The target is a bacterial short-chain dehydrogenase.

Target sequence (its residues carry no chain label below): MVLHNASICAVQPLWYEPIYNTTKAALMMFSKTLANEVVGDNIRVNTINPGLVLTPDWIKTAKQIAGEDGWQAHLQGVADEAGGMKRFATPAELANFFVFMCSDKASYSTGSTHFVDGGWLKTV

Starting antibody Fv, with the heavy chain (HC) and light chain (LC) each numbered sequentially: VH: EVQLVESGPGLVKPSETLSLTCTVSRFSISGRVWTWIRQPPGKGLEWIGGIHSSGNTLYSSWAKSRVTISVDTSKNQFSLKLSSVTAADTAVYYCARKAPLDGSPILWIDLWGQGTLVTVSS VL: DIQMTQSPSSLSASVGDRVTITCQSIKSDEDFSVGWYQQKPGKAPKLLIYEASSLQSGVPSRFSGSGSGTDFTLTISSLQPEDFATYYCAGTHKGSIPVTFGQGTKVEIK

Structure prediction before any mutation:
């Protein structure tokens, strides 16, 4: 558990499951229930659902599959199929949102799910 | 919807070359891994080999000496050639796509063609 | 090439039964994982489970996967008439093009 401010920030990235499904719904409901149980203790609980994030692991894997001349095209193909903004987010783009959510500037947000996915998910 | 369709001769004589083409519709072949899998009658699935559209190609150990897989991005197709066939090469041949399914970079076979039976007979 | 051993080779079950199929690899490492496929006669295989336990879109929740390392399991919690099929595990590594299939498990109506 990472405490980022006067309230505990429990942010759960569901980036491995970008498509809405029963398991993801259950995890979001668990997060909501926990938020309700601890709000009286000045603890905020939120969930962030990131989309495609351009991590070193994605780059390494793309190079292993497609070679040094093909890895960027491989990743762009992934982003194109995902749709929305049709690009990977930078790690900084996600980190900025995490920091904001754990700061006092997001003090009124608890029990919420935030999709930071470039428009990948087409449902609420 | 993305479709993969296998095409080629359904009958091949022993010692000749089996040649199949997979045509991909409504999806660009660029930037993905494409693979061939076969299934002898009444038997299990057997991975033959795969190719990334950039040209990076790997084969199963049994296939290396006889198999060539290639890609033609201008036609949105990839192909299989299997040389020196015998009756043991009689099977349904599938083309398929291997792609990431979520925010993880690991690839899974998520789309299959309908399959085409190739019989090796005199 | 990684060898995948699947068991049982066949089983008979009734509608409503809990069915468990296992898949074992010779080696494991942190980049290795397994997917599960369903194949009905005359049809191409269909992906059910990827990365050991993730349910593919459109697959009923009665299907589940578990396992890690060398041992993986597909479970059907309550067998339905449409579930009579042959099931395959398939192993692959992160960053790799190859896939290896298990021998298959035929699930038949009792």
């Amino acid at each position: 558990m990472v405490l980022h401010n006067a309230s505990i920030c429990a942010v759960q990235p569901l980036w491995y499951e970008p498509i809405y499904n029963t398991t993801k719904a259950a995890l979001m409901m668990f997060s909501k229930t926990l938020a309700n149980e601890v709000v009286g203790d000045n603890i905020r609980v939120n969930t962030i659902n990131p989309g495609l994030v351009l991590t070193p692991d994605w780059i390494k894997t793309a190079k292993q599959i497609a070679g040094e001349d093909g890895w960027q095209a491989h990743l762009q193909g992934v982003a194109d199929e995902a749709g929305g903004m049709k690009r990977f987010a930078t790690p900084a783009e996600l980190a900025n949102f995490f920091v904001f959510m754990c700061s006092d500037k997001a003090s009124y947000s608890t029990g919420s799910t935030h999709f930071v996915d470039g428009g990948w998910l087409k449902t609420v | 919807e993305v479709q993969l369709v296998e095409s080629g001769p359904g009958l091949v004589k022993p010692s000749e070359t089996l040649s199949l083409t997979c045509t991909v519709s409504r999806f660009s072949i660029s930037g993905r891994v494409w693979t061939w899998i076969r299934q002898p009658p009444g038997k299990g699935l057997e991975w033959i080999g795969g190719i990334h559209s950039s040209g990076n190609t790997l084969y199963s150990s049994w296939a290396k000496s006889r198999v060539t897989i290639s890609v033609d991005t201008s036609k949105n197709q990839f192909s299989l050639k299997l040389s020196s066939v015998t009756a043991a090469d009689t099977a349904v041949y599938y083309c398929a796509r291997k792609a990431p399914l979520d925010g993880s970079p690991i690839l899974w076979i998520d789309l299959w063609g309908q399959g085409t039976l190739v019989t090796v007979s005199s | 090439d990684i060898q995948m051993t699947q068991s049982p080779s066949s089983l008979s079950a009734s509608v409503g039964d809990r069915v468990t199929i296992t898949c074992q690899s010779i080696k494991s490492d942190e980049d290795f994982s397994v997917g599960w496929y369903q194949q009905k006669p005359g049809k191409a295989p269909k992906l059910l489970i990827y990365e050991a336990s993730s349910l593919q879109s459109g697959v009923p929740s009665r299907f589940s996967g578990s396992g890690s390392g060398t041992d993986f399991t597909l479970t059907i919690s309550s067998l339905q008439p449409e579930d009579f099929a042959t099931y395959y595990c398939a192993g692959t590594h992160k960053g790799s093009i190859p896939v290896t299939f298990g021998q298959g498990t035929k699930v038949e109506i009792k």

Every structure and binding outcome here was predicted by a computer model, and none was measured in an experiment.

The first step put glutamate in place of HC Gly31, whose backbone hydrogen-bonded to the target's His74, and alanine in place of HC Ser104, which lay against Tyr16. The pair came out far behind the starting design in the prediction, so the start remained the reference. The model could not place the variant with confidence. Glutamate may have crowded the helix carrying His74, though either mutation could have been responsible.

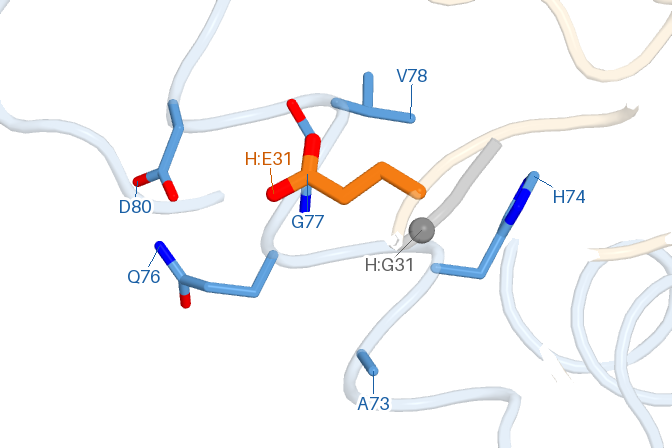
Glutamate in place of HC Gly31, laid onto the earlier pose near His74 and Gly77, with the old side chain gray, the new one orange and target residues blue. In every panel, a dashed line is a polar contact in that particular model; some don't hold up in repeat predictions, and the text doesn't count them.

Step two tried lysine in place of HC Arg32, leucine in place of HC Pro105 and serine in place of LC Gly95. The arginine had touched Val78, hydrogen-bonded to the Gly77 backbone and formed a salt bridge with Glu81. The proline had rested on Trp58 and Thr61, while the glycine grazed Thr61, Gln64 and Ile65. This set was predicted to be severely damaging. No reliable pose emerged, perhaps because losing proline loosened CDR-H3.

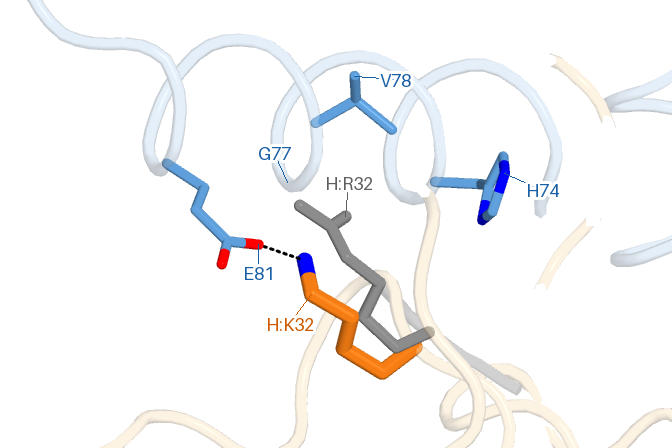
Lysine in place of HC Arg32, near Gly77, Val78 and Glu81.

Next came tyrosine in place of HC His52 and asparagine in place of LC Ser96. The histidine had nestled against Ile65, Ala66 and His74, hydrogen-bonding to the last, whereas the serine only brushed Ile65. The mutations were expected to reduce affinity sharply. The binding mode became uncertain, and tyrosine may have been too long for the space between those helical residues.

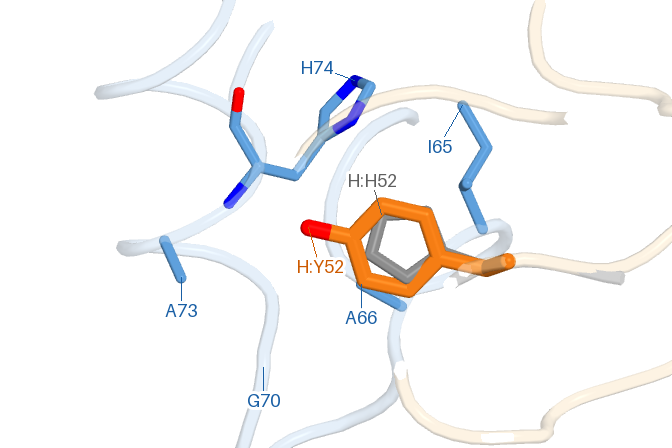
Tyrosine in place of HC His52, beside Ile65, Ala66 and His74.

Step four combined valine in place of HC Asp102, which leaned on Tyr16, with tyrosine in place of LC Ser96, at the edge of Ile65. Both were predicted to be tolerated, with no real gain, and the reference stayed. The pose shifted, bringing valine against Trp120 while the tyrosine found no lasting partner. HC Asn56 gained contact with Gln64, Ile65 and Ala66 as CDR-H1 lost some of its hold, a trade that apparently evened out.

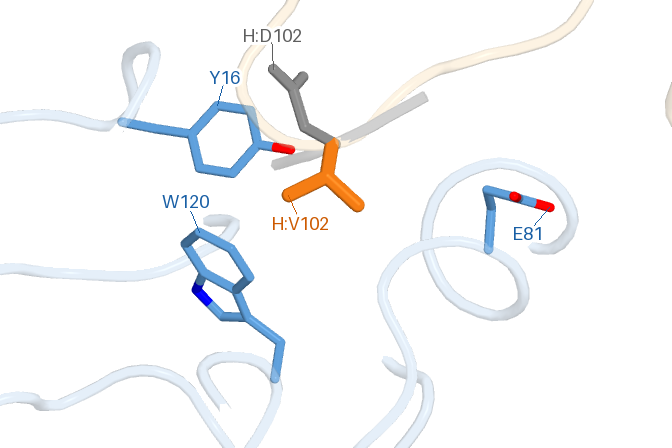
Valine in place of HC Asp102 near Tyr16 and Trp120, with the old binder laid onto the new pose.

The fifth step introduced lysine in place of HC Arg97, alanine in place of HC Leu107 and serine in place of LC Gly95. Arg97 had paired with Glu81, Leu107 had covered Ile65 and His74, and Gly95 had skimmed the Thr61 helix. In the prediction, the variant fell far behind. With no dependable pose to inspect, the cause remained unclear.

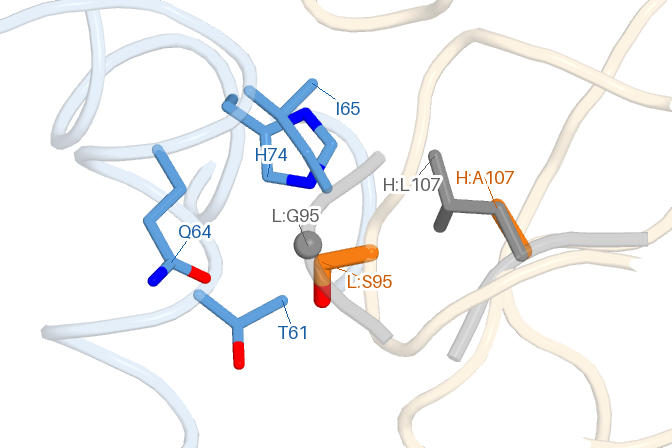
Serine in place of LC Gly95 and alanine in place of HC Leu107, laid onto the earlier pose near Thr61, Ile65 and His74.

Step six brought arginine in place of HC Phe27, tyrosine in place of HC Ser104 and tyrosine in place of LC Gly95. The old residues had sat by Glu81, Tyr16 and the Thr61 helix, respectively. A large loss of affinity was expected. The model again settled on no convincing arrangement, possibly because two small residues had given way to bulky rings.

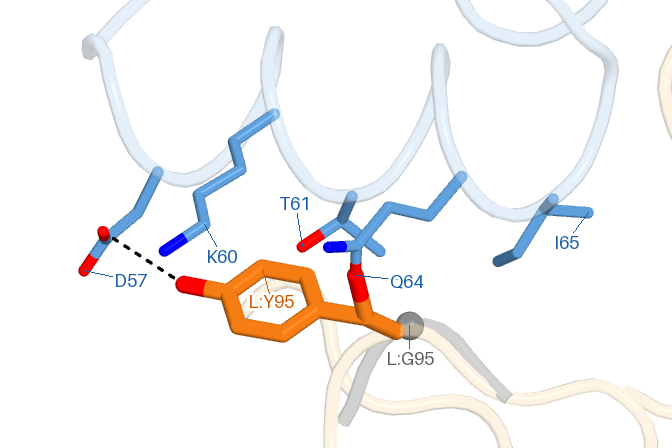
Tyrosine in place of LC Gly95, near Asp57, Lys60, Thr61 and Gln64.

Step seven stayed within CDR-H3, with serine in place of HC Ala99, which had no regular contact, and leucine in place of HC Gly103, whose backbone hydrogen-bonded to Trp58. This variant came out ahead in the prediction and became the reference, carrying both mutations forward. The serine remained off the target, but leucine packed against Gly51, Leu52 and Trp120. The pose moved toward HC Asn56 and away from CDR-H1, much as in step four. Since that earlier shift had brought no gain, covering this nonpolar patch was the likelier benefit, though leucine was never tested alone.

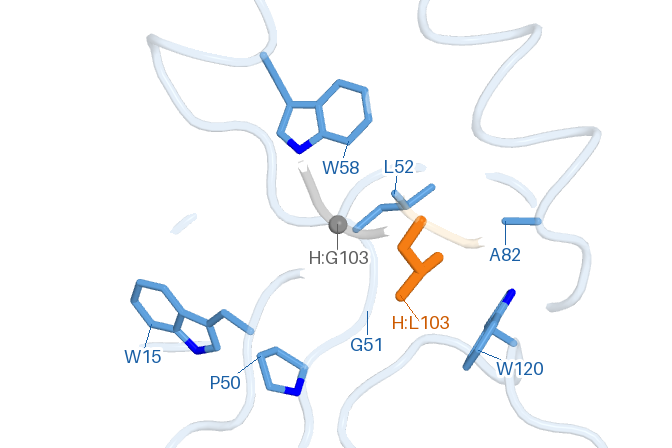
Leucine in place of HC Gly103, among Gly51, Leu52, Trp58 and Trp120.

The eighth step used phenylalanine in place of HC Arg32, still bonded to Gly77 and Glu81, and serine in place of HC Leu107, which lay on Ile65 and His74. The prediction came out about level, leaving the reference unchanged. Phenylalanine rested on Glu81, and serine hardly reached Ile65. As the pose shifted, HC Arg97 regained a salt bridge to Glu81, which may have compensated for the one removed.

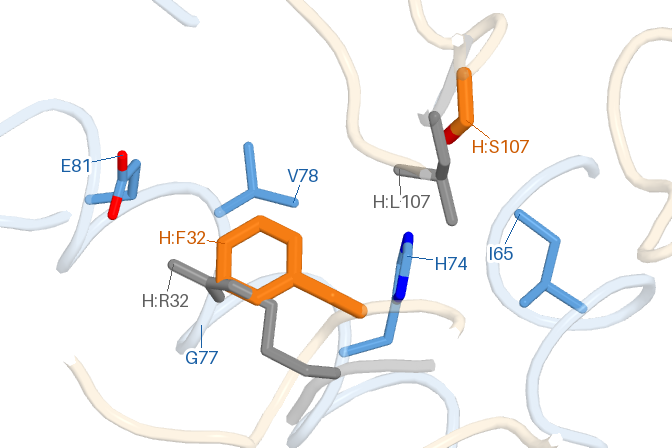
Phenylalanine in place of HC Arg32 and serine in place of HC Leu107, near Ile65, His74 and Glu81.

Step nine placed leucine in place of HC Ser54, phenylalanine in place of HC Asn56 and isoleucine in place of LC Lys94. The serine had hydrogen-bonded to the backbone of Ala66, and the asparagine to that of Gln64 and Ile65. The lysine had lain on Thr61 and paired with Asp57. The trio was predicted to be highly damaging. In a shifted pose, leucine met Gly70 and Ala73, phenylalanine met Ala66, and isoleucine kept Thr61. Those hydrogen bonds and the salt bridge were gone, and nonpolar packing was probably a poor substitute.

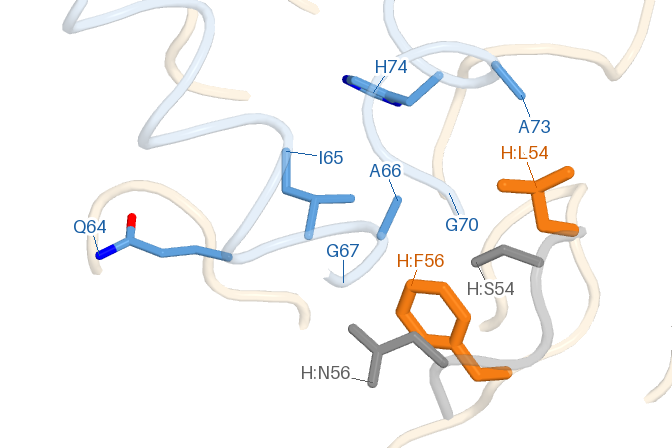
Phenylalanine in place of HC Asn56 and leucine in place of HC Ser54, around Ile65, Ala66, Gly70 and Ala73.

In step ten the mutations were tyrosine in place of HC Arg32, arginine in place of HC Asp102 and isoleucine in place of HC Leu103. Arg32 had held Gly77 and Glu81, Asp102 had grazed Pro18 and Trp120, and Leu103 had covered Gly51, Leu52 and Trp120. Together they were expected to reduce affinity greatly. Tyrosine hydrogen-bonded to Glu81, and the new arginine's backbone to Tyr16. Isoleucine touched Leu52 and Ala82 but missed Gly51 and Trp120, suggesting that shape mattered here as well as hydrophobicity.

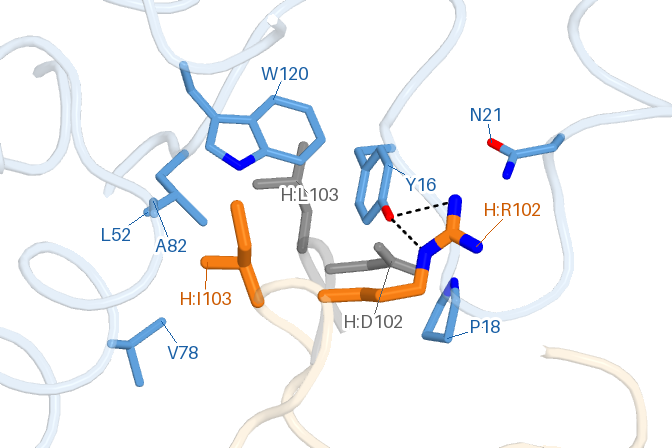
Isoleucine in place of HC Leu103 and arginine in place of HC Asp102, near Tyr16, Leu52, Ala82 and Trp120.

Step eleven tested alanine in place of HC Gly31, tryptophan in place of HC Ser54 and arginine in place of LC Lys94. The glycine had brushed Ala73, His74 and Gly77, the serine had bonded to the Ala66 backbone, and the lysine had paired with Asp57. The predicted damage was severe. No trustworthy pose was found, and tryptophan may have fitted poorly where a small hydroxyl had served.

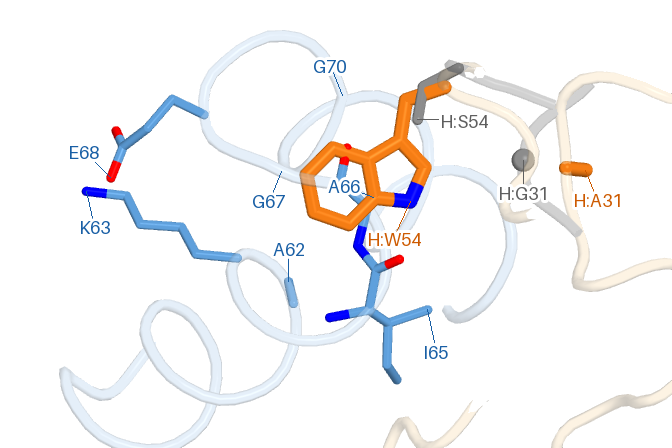
Tryptophan in place of HC Ser54 and alanine in place of HC Gly31, laid onto the earlier pose near Ile65, Ala66 and Gly67.

The twelfth step joined serine in place of HC Gly31, isoleucine in place of HC Val33 and asparagine in place of HC Pro105. The glycine had been in light contact with the His74 helix, the valine with Ile65, and the proline had packed against Trp58. This design landed far behind in the prediction. Its placement was uncertain, but removing glycine and proline could have altered the shapes of both loops.

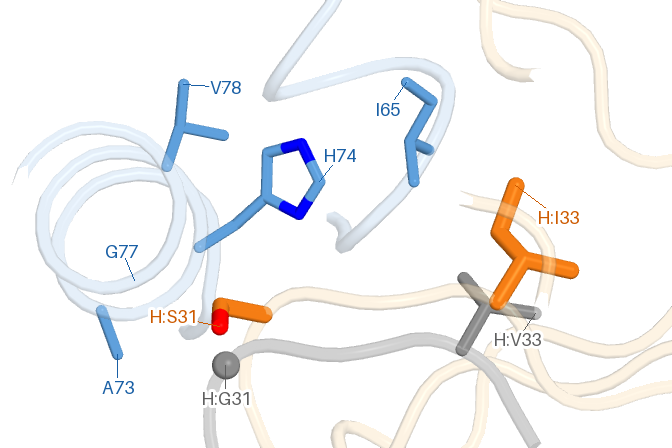
Serine in place of HC Gly31 and isoleucine in place of HC Val33, near Ile65, His74 and Gly77.

Step thirteen had aspartate in place of HC Leu103, isoleucine in place of HC Leu107 and tryptophan in place of LC Gly95. The leucines had covered the Trp120 patch and the Ile65–His74 surface, while the glycine skirted the Thr61 helix. The combination was expected to reduce affinity. Aspartate turned to Trp15, Tyr16 and Trp58, isoleucine kept only Ile65, and tryptophan spread over Lys60, Thr61 and Gln64. These contacts perhaps failed to repay uncovering the nonpolar patch.

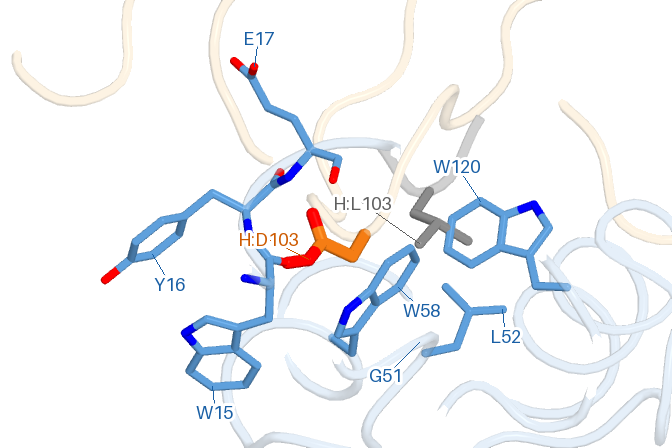
Aspartate in place of HC Leu103, near Trp15, Tyr16, Trp58 and Trp120.

Step fourteen changed CDR-H1, with leucine in place of HC Gly31, close to the His74 helix, and tyrosine in place of HC Arg32, the partner of Gly77 and Glu81. It came out behind in the prediction. Leucine sat on Gly77 and tyrosine hydrogen-bonded to Glu81, but HC His52 lost its packing on His74 and HC Asn56 its packing on Ala66. The added bulk may have unseated neighboring CDR-H2.

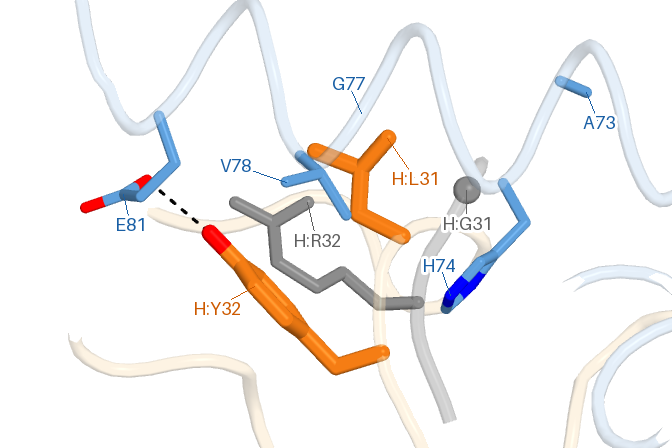
Tyrosine in place of HC Arg32 and leucine in place of HC Gly31, by His74, Gly77 and Glu81.

For step fifteen, histidine went in place of HC Asn56, which bonded to the Gln64 and Ile65 backbone, and tyrosine in place of LC Gly95, which lightly touched the same helix. Affinity was expected to drop steeply. Yet histidine packed on Ile65, Ala66 and Gly67, and tyrosine lay along Lys60, Thr61 and Gln64 while hydrogen-bonding to Asp57. As in step nine, the asparagine's hydrogen bonds had vanished, hinting that they were worth more than extra contact.

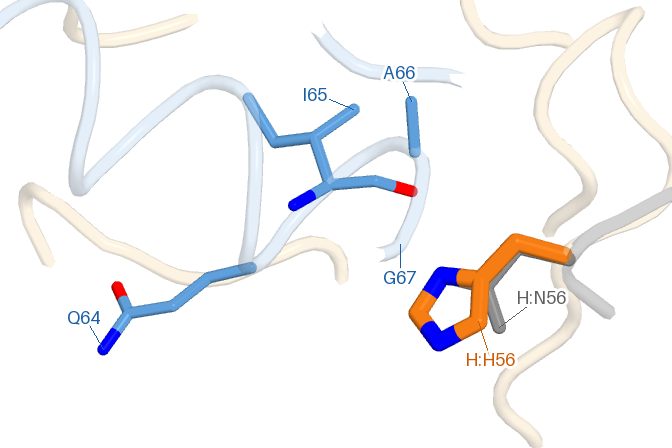
Histidine in place of HC Asn56, beside Gln64, Ile65, Ala66 and Gly67.

Step sixteen set serine in place of HC Leu58, lysine in place of HC Arg97 and threonine in place of LC Ser53. None of the old residues touched the target consistently in the reference. The set was predicted to be advantageous, and all three were kept in a new reference. Lysine formed a salt bridge with Glu81, and HC Phe27 returned to that residue, while serine and threonine stayed clear of the target. The charge pair was a plausible source of the gain, although the same lysine had fared badly in step five, with different companions and an earlier reference.

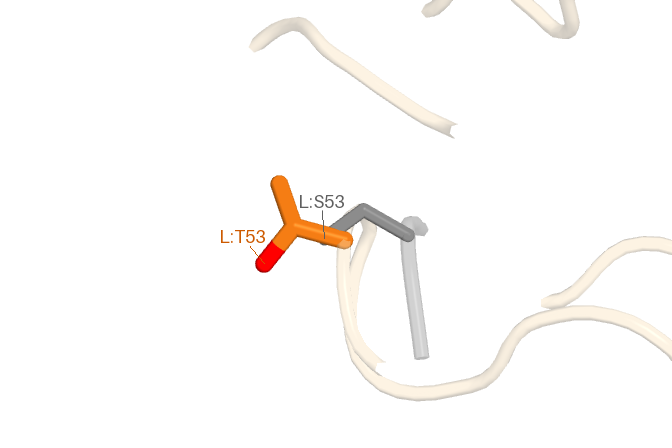
Threonine in place of LC Ser53, with no target residue near enough to draw.

Step seventeen paired arginine in place of HC Pro100, which rested on Val78 and Glu81, with aspartate in place of LC Ser54, which grazed Pro18. The prediction put it far behind the reference. Arginine lay against Trp58 and Val78, and aspartate only brushed Asn21. HC Asp102, Ser104 and Leu107 lost their packing on Trp120, Tyr16 and His74, respectively, suggesting that proline had helped to hold CDR-H3 in shape.

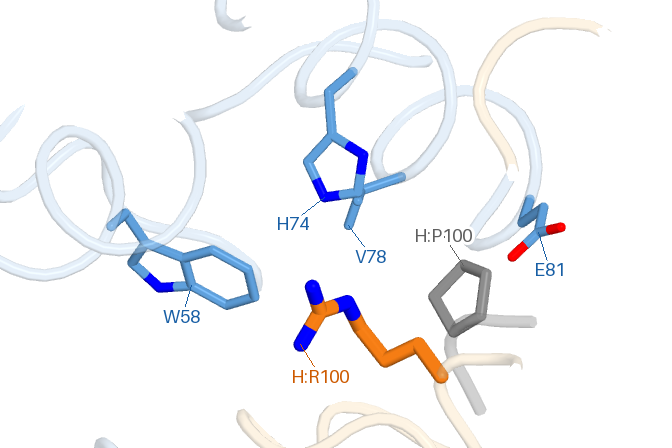
Arginine in place of HC Pro100, near Trp58, Val78 and Glu81.

The design from step sixteen was the best overall. It carried HC Ser58, Lys97, Ser99 and Leu103 along with LC Thr53, and came out far ahead of the start in the prediction, with a moderately confident interface.

Final sequence: VH: EVQLVESGPGLVKPSETLSLTCTVSRFSISGRVWTWIRQPPGKGLEWIGGIHSSGNTSYSSWAKSRVTISVDTSKNQFSLKLSSVTAADTAVYYCAKKSPLDLSPILWIDLWGQGTLVTVSS VL: DIQMTQSPSSLSASVGDRVTITCQSIKSDEDFSVGWYQQKPGKAPKLLIYEATSLQSGVPSRFSGSGSGTDFTLTISSLQPEDFATYYCAGTHKGSIPVTFGQGTKVEIK

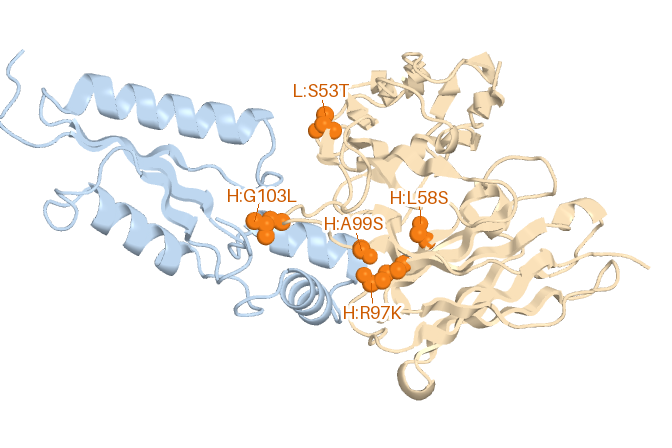
The final complex, with the target pale blue, the binder pale orange and the side chains that differ from the start as orange spheres.

Against this target, the predictions favored a nonpolar side chain shaped like leucine at HC position 103, covering Tyr16, Gly51, Leu52 and Trp120. They also favored positive charge at the acidic residues, with HC Arg32 and Lys97 meeting Glu81 and LC Lys94 meeting Asp57. In CDR-H2 they preferred compact polar residues, with HC His52 bonding to His74 and HC Ser54 and Asn56 to the backbone at Ala66 and Ile65. HC Pro100 and Pro105 supplied rigid packing against Val78 and Trp58, while HC Leu107 and Asp102 appeared more replaceable.

The predictions argued against enlarging HC Gly31 or LC Gly95, replacing those prolines, or trading the CDR-H2 hydrogen bonds for bulk. Every variant that did so came out behind, although each carried several mutations, so these are patterns and no single substitution can take the blame.